# Antibody Fv variants against a Mitsuokella GGDEF domain-containing protein

Target, a GGDEF domain-containing protein from Mitsuokella: MTRLANVKGLLFLLAQYLDEYRFGHRNFVAVFIRIRAIDRLLRRYGEEACNELLGCIADEIRRIVGPVGASGRFDRNQFLVFSQYTSQEEVRDLGQRLRTGIEAIHSFGQRSCTLFVEMHMAYPQDQSDFYEDIIAALLDRWKKKS

Starting Fv (each chain numbered sequentially; H: marks heavy, L: light, and target residues have no prefix): VH: QVQLQESGPGLVKPSETLSLTCTVSGFSIDSYFWHWVRQAPGKGLEWLGVIFLFDVAIYNTPFTSRLTISVDTSKNQFSLKLSSVTAADTAVYYCARGLNRKKQHWGQGTLVTVSS VL: EIVLTQSPDFQSVTPKEKVTITCRASQSVYSLLHWYQQKPDQSPKLLIKHASTLESGIPSRFSGSGSGTDFTLTINSLEAEDAATYYCQQGLFLPPTFGQGTKLEIK

This is the structural model for those sequences.
Amino acid sequence: MTRLANVKGLLFLLAQYLDEYRFGHRNFVAVFIRIRAIDRLLRRYGEEACNELLGCIADEIRRIVGPVGASGRFDRNQFLVFSQYTSQEEVRDLGQRLRTGIEAIHSFGQRSCTLFVEMHMAYPQDQSDFYEDIIAALLDRWKKKS
Amino acid sequence: QVQLQESGPGLVKPSETLSLTCTVSGFSIDSYFWHWVRQAPGKGLEWLGVIFLFDVAIYNTPFTSRLTISVDTSKNQFSLKLSSVTAADTAVYYCARGLNRKKQHWGQGTLVTVSS
Amino acid sequence: EIVLTQSPDFQSVTPKEKVTITCRASQSVYSLLHWYQQKPDQSPKLLIKHASTLESGIPSRFSGSGSGTDFTLTINSLEAEDAATYYCQQGLFLPPTFGQGTKLEIK
């Protein structure tokens, strides 16, 4: 697979980001990414063929997020990114770079693809938020959009 | 008001499957973390597992081969199945919402006895 | 897995006295440590979250402190209704783990 964290690793990292927010006053954003095309491509070409695509997507996310952020695969077509920031412009830039970088992937192996990024962001609301509060907010926003 | 209520058989035979249901009222089940915790008589609390995002489940390591947690959104319920039980599985079983969240909700607990 | 060790296991206490319960984690959990009260035949009740934040509706005689590996729950003037078993729980690592419990009884 990729160097992205799994679900347990993502929850561990989120807890650490929340602790730094509370006691270090370091703002962060959680970015939830869904790429519906992955489901269709997995069904059509199988898991082995699509591992190259998943690797490309993971590498692009890692490149954009950089060494100081965190990223992981939440489910087969869902990714989660945590990043500290100092301005909302940085958050908007991160989102634009993630969308542009992923949607620029048009092939894997000898197969073509078209990827569309659905993106949703959540922030800690107050000093007492737990990692479950952040994940719940992201899930609630997905339900409202669908 | 959010309420959680455990239900299921109070007595289960050894080697069989323990099956419990937590019914949630006053809140939608599909957006939160839903936990099972148990407490053997005279013992401390033991976390069993959690389910969220409909079907993402994480189990405590000793239970990964025997435990299944599932959600039925149409009934606003989540369930526990623990296979191949022994007397060591005799405990009060609690369902809980948001164990690592600002607000928690616990069921009242239900005693399950594993006996012949 | 993170082991939480509470001290003492049991304490018999006179009303109005100050009671201190400790919880030691096998590795740092930062401040993600919670305290619960459990009375016989009841589910656990959250008292303190994030080491020191008092849960809404909990009397101010309860307080918590600590970070890293060493945490303390304090009851500044014990009331008869405080007779119960107390548990710490870490919320940083999966699986969440609980201390073995501290039972308080009234003399």

All structures and binding outcomes here are computational estimates, and none has been measured.

## L to K at position H:99, R to A at H:101, K to R at H:102

Built from the starting design, this variant is the weaker predicted binder. Originally, H:L99 grazes E132, H:R101 forms a salt bridge with D133, and H:K102 pairs with D126 and D129. Disturbing those pairs may hurt, but the variant has no reliable pose and no substitution is isolated.

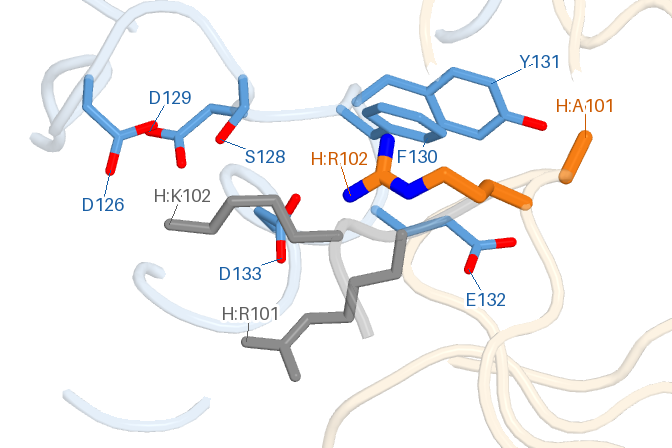
Substitutions at H:101 and H:102 near D126, D129 and D133, overlaid on the earlier pose, with old side chains gray, new ones orange and target residues blue. Only one of the repeated predictions is pictured each time, with dashes for its possible hydrogen bonds; the text follows the consensus of the predictions, so the two can differ.

## V to K at position H:56

So here's the deal with the V to K variant: it is predicted to bind better. Valine only brushes V7, whereas lysine reaches D75 and forms a salt bridge, the likely source of the gain. This becomes the running best.

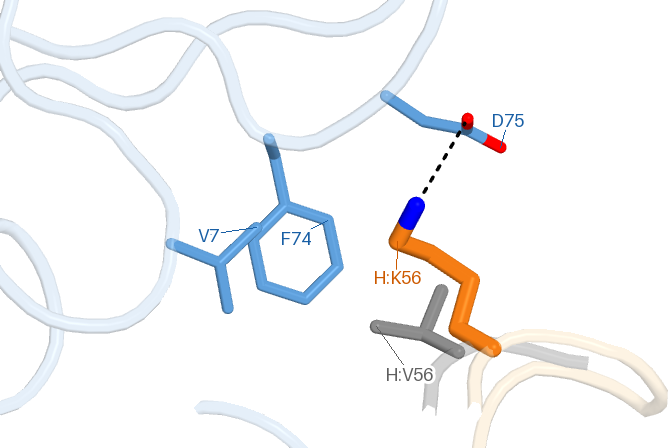
V to K at H:56, with V7, F74 and D75.

## F to L at position H:33, K to G at H:56, L to I at H:99

This variant is expected to bind far less avidly than the running best. It cannot be placed with confidence. Glycine cannot bridge to D75, and leucine may not replace the H:F33 ring against E132 and I135, but the blame cannot be divided.

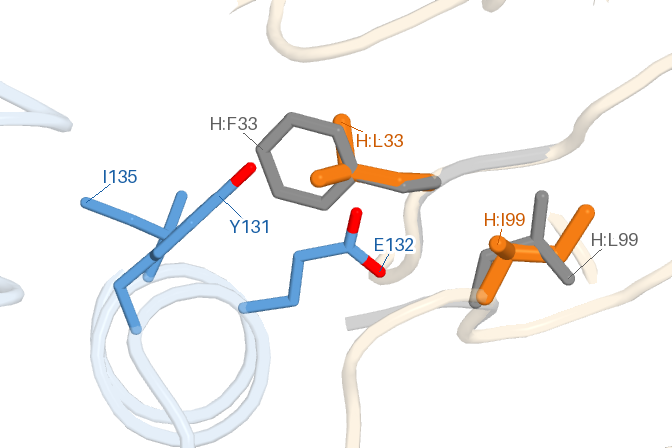
Substitutions at H:33 and H:99 near Y131, E132 and I135, overlaid on the earlier pose.

## K to P at position H:102

Under K to P, predicted affinity goes down sharply. Lysine pairs with D126 and D129 while its backbone hydrogen-bonds to D133. No dependable pose emerges, but proline lacks both the charge and the backbone NH, and may also distort the loop.

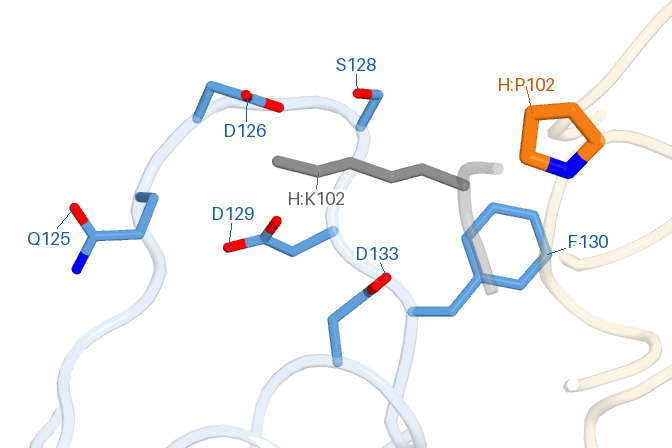
K to P at H:102 near D126, D129 and D133, overlaid on the earlier pose.

## A to T at position H:57

If A to T is made, binding is expected to be comparable. Neither residue keeps steady contact with the target, which probably explains the indifference. Alanine stays.

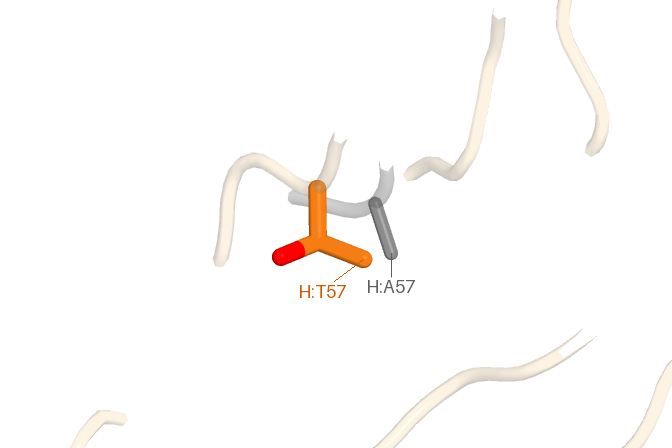
A to T at H:57, with no target residue close enough to draw.

## H to T at position L:50, F to Y at L:93

The binder bearing this pair is modelled to engage about as tightly as the running best. Threonine gives up histidine's hydrogen bond to R22, but keeps F130 and picks up F23, perhaps an even trade. Either ring at L:93 rests on F12. Neither substitution is kept.

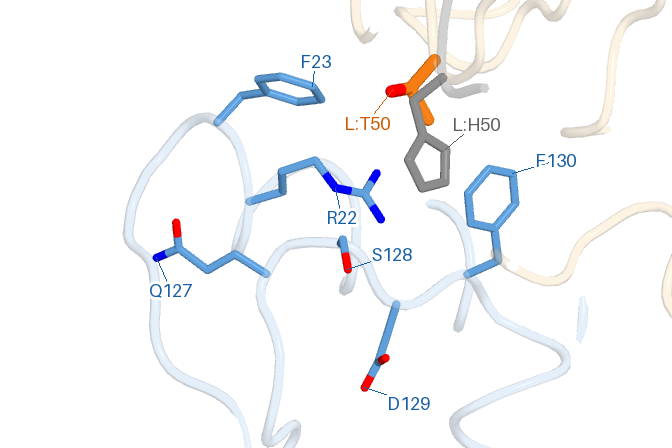
H to T at L:50, with R22, F23, S128 and F130.

## S to R at position L:31, F to Y at L:93

Built from the running best, this variant is predicted to be neither stronger nor weaker. Arginine turns a hydrogen bond with D19 into a salt bridge, and L:93 still meets F12. The cost of desolvating the charges may cancel their attraction. The pair is dropped.

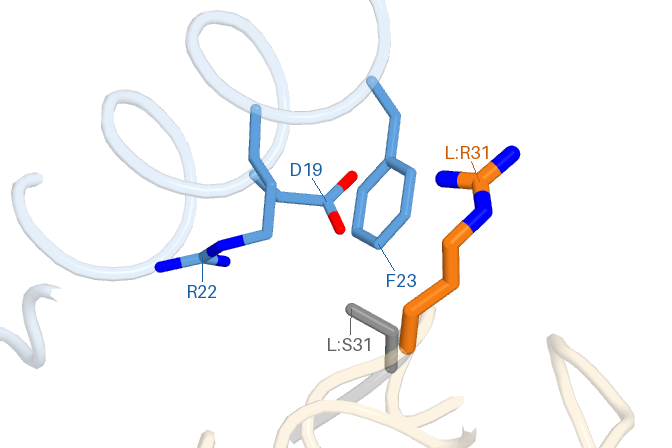
S to R at L:31, with D19, R22 and F23.

## F to H at position H:33, L to N at L:92

Here's the deal with this pair: predicted binding is far worse. H:F33 lies against E132 and I135, and L:L92 against F12 and A15. Both replacements are more polar and plausibly spoil that packing, though there is no trustworthy pose to check.

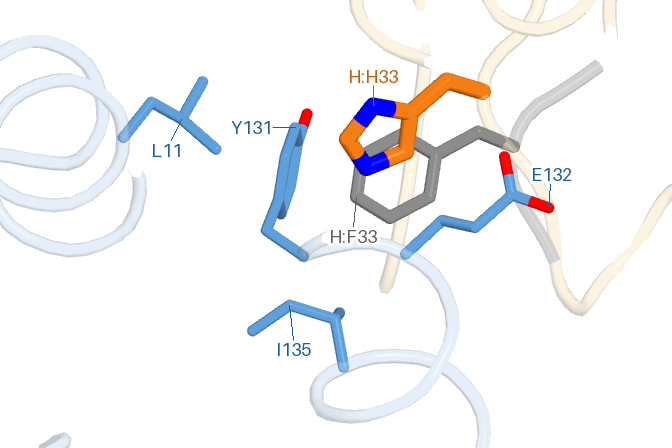
F to H at H:33, with L11, Y131, E132 and I135.

## L to W at position H:53

The L to W variant is expected to bind about as well as the running best. Tryptophan keeps leucine's contacts with F74 and L139 and adds the target's F32 and W142. The contacts do not explain why this brings no gain. Leucine stays.

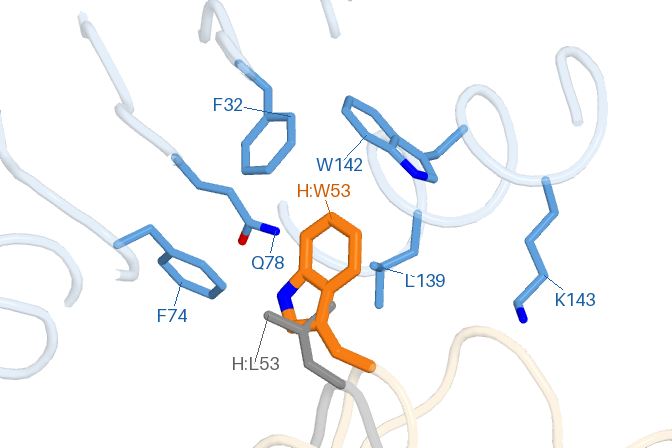
L to W at H:53, with target residues F32, F74, L139 and W142.

## K to I at position H:56, K to R at H:102, Y to R at L:30

Under these substitutions, computed affinity goes down. H:I56 loses D75, and H:R102 keeps the backbone bond to D133 but bridges to neither D126 nor D129. L:R30 trades Q16 contacts for a salt bridge with D19. The heavy-chain losses probably outweigh that bridge, and keeping a charge evidently need not keep its partners.

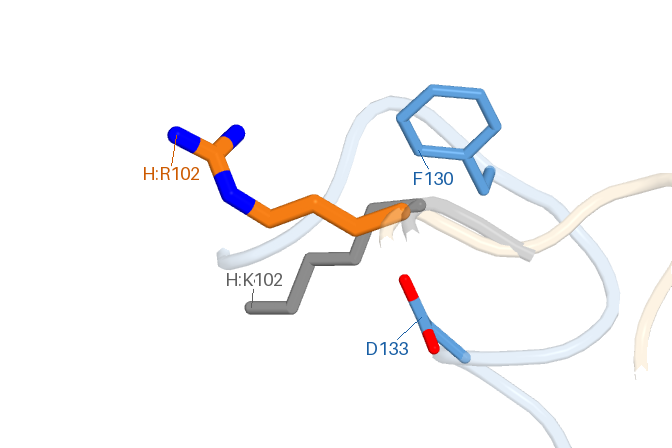
K to R at H:102 near F130 and D133, with the old binder overlaid on the new pose.

## K to L at position H:56, N to G at H:100, R to A at H:101

If these substitutions are made, binding is expected to be better. H:L56 exchanges the D75 bridge for packing against R3 and V7. H:G100 gives up Y131 but holds E132 through its backbone, and H:A101 loses the D133 bridge.

Meanwhile, H:Y32 gains a hydrogen bond to D133, H:D55 pairs with R3, and H:I58 meets L4. Smaller CDR-H3 side chains may let the binder settle differently, though no single substitution can take the credit. All three carry forward.

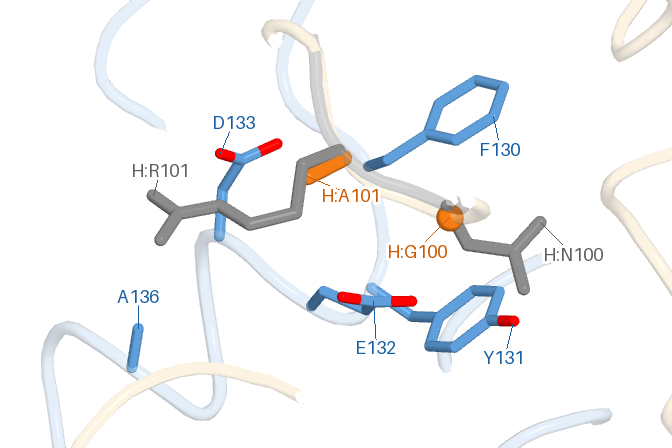
N to G at H:100 and R to A at H:101, with Y131, E132 and D133.

## F to I at position H:52, Y to W at L:30, L to I at L:32

The binder bearing these is predicted to engage far less tightly than the running best. H:I52 keeps F74 but loses V7, L:I32 lets go of F130, and the bridge from H:D55 to R3 disappears. L:W30 touches Q16 as well as D19, apparently too little compensation.

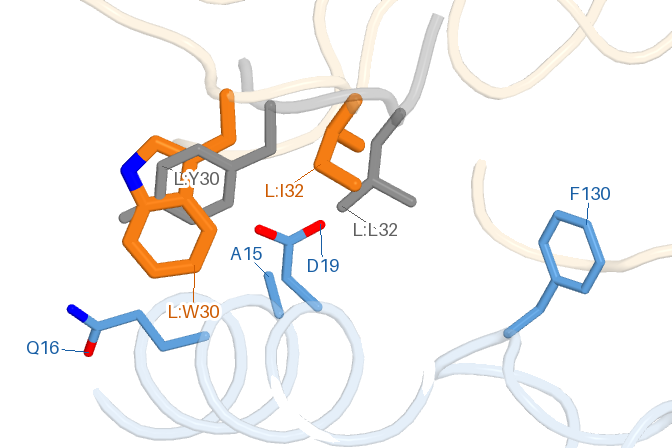
Y to W at L:30 and L to I at L:32, with A15, Q16, D19 and F130.

## L to N at position H:56

Built from the running best, the L to N variant is the weaker predicted binder. Leucine's packing against R3 and V7 gives way to a glancing contact with F74, while H:D55 loses its R3 bridge and H:S31 its D140 hydrogen bond. Asparagine seems to offer neither leucine's nonpolar surface nor lysine's charge.

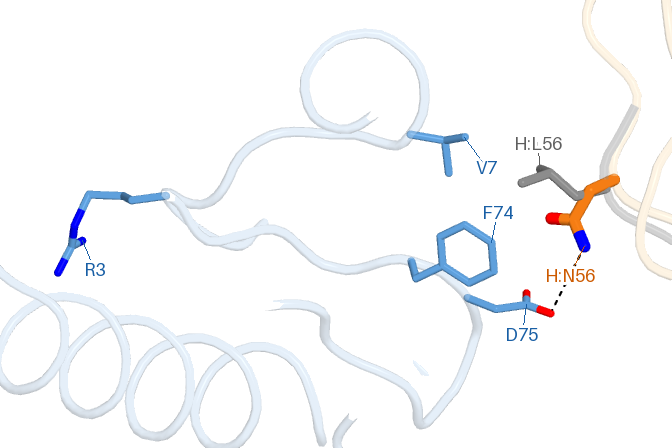
L to N at H:56, with R3, V7, F74 and D75.

## Y to N at position H:32, L to D at H:56, L to I at L:32

The deal with this variant is that modelled binding is much worse. The replaced residues contact D133 and A136 (H:Y32), R3 and V7 (H:L56), and F130 (L:L32). Aspartate might also repel D75, but with combined substitutions and no reliable pose, that is conjecture.

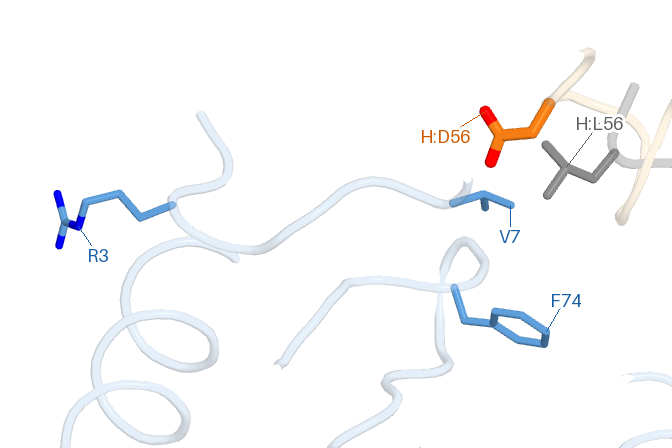
L to D at H:56, with R3, V7 and F74.

## L to K at position H:56, H to Y at L:50

This variant is expected to bind more avidly than the running best. Lysine restores the D75 bridge as H:D55 loses R3. L:Y50 keeps histidine's packing against R22, S128 and F130, but hydrogen-bonds to the S128 backbone instead of R22. Either substitution could drive the gain, and both carry forward.

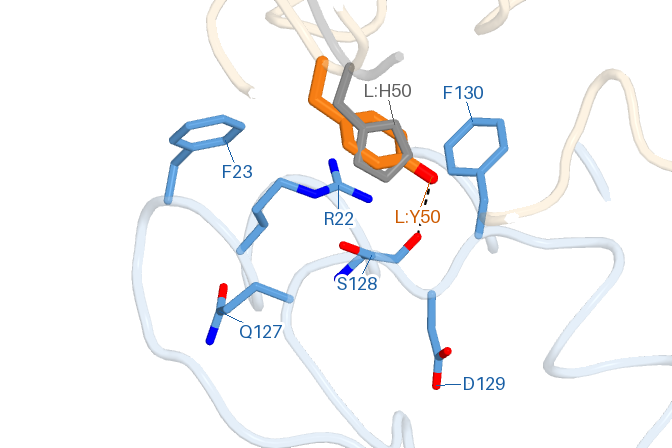
H to Y at L:50, with R22, S128, D129 and F130.

## Y to R at position L:30

Under Y to R, predicted affinity goes up, and the substitution is kept. Tyrosine hydrogen-bonds to Q16 and leans on D19, whereas arginine bridges to both D19 and E20, apparently a better match for this acidic stretch of helix. Its earlier appearance in a losing variant comes with heavy-chain losses and no E20 bridge.

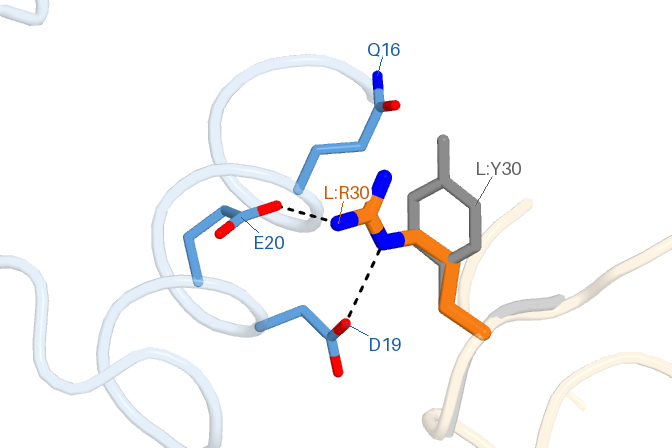
Y to R at L:30, with Q16, D19 and E20.

## The overall best and what the target wants

The last variant is the overall best: VH: QVQLQESGPGLVKPSETLSLTCTVSGFSIDSYFWHWVRQAPGKGLEWLGVIFLFDKAIYNTPFTSRLTISVDTSKNQFSLKLSSVTAADTAVYYCARGLGAKKQHWGQGTLVTVSS VL: EIVLTQSPDFQSVTPKEKVTITCRASQSVRSLLHWYQQKPDQSPKLLIKYASTLESGIPSRFSGSGSGTDFTLTINSLEAEDAATYYCQQGLFLPPTFGQGTKLEIK

It carries H:K56, H:G100, H:A101, L:R30 and L:Y50, and is predicted to bind far better than the start, with a confidently modelled interface.

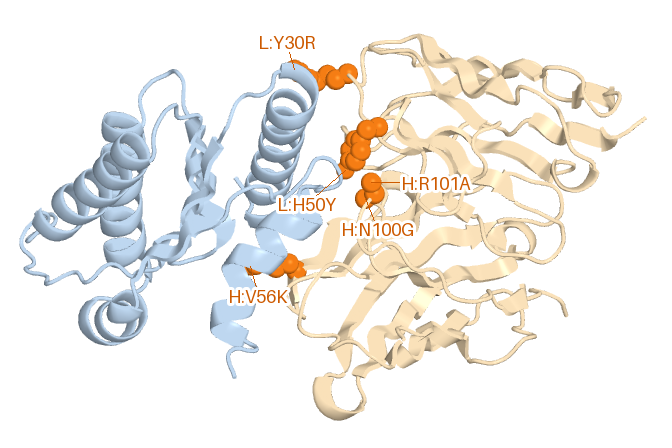
The final complex, target pale blue and binder pale orange, with side chains that differ from the start as orange spheres.

The predictions favor well-placed positive charges: lysine at H:56 for D75, lysine at H:102 for D126 and D129, and arginine at L:30 for D19 and E20. Not every salt bridge pays, since arginine at L:31 shows no benefit, and small residues at H:100 and H:101 do well in combination despite losing one.

They also favor keeping aromatic and nonpolar packing: H:F33 on E132 and I135, H:F52 on V7 and F74, L:L32 on F130, and L:L92 on F12, with tyrosine at L:50 beside R22 and S128. That evidence comes from combined substitutions. H:53 tolerates tryptophan, H:57 threonine and L:93 tyrosine.

The predictions argue against proline at H:102 and asparagine at H:56 and, less certainly, against arginine at H:102, aspartate at H:56, and smaller, beta-branched or more polar residues at H:33, H:52, L:32 and L:92.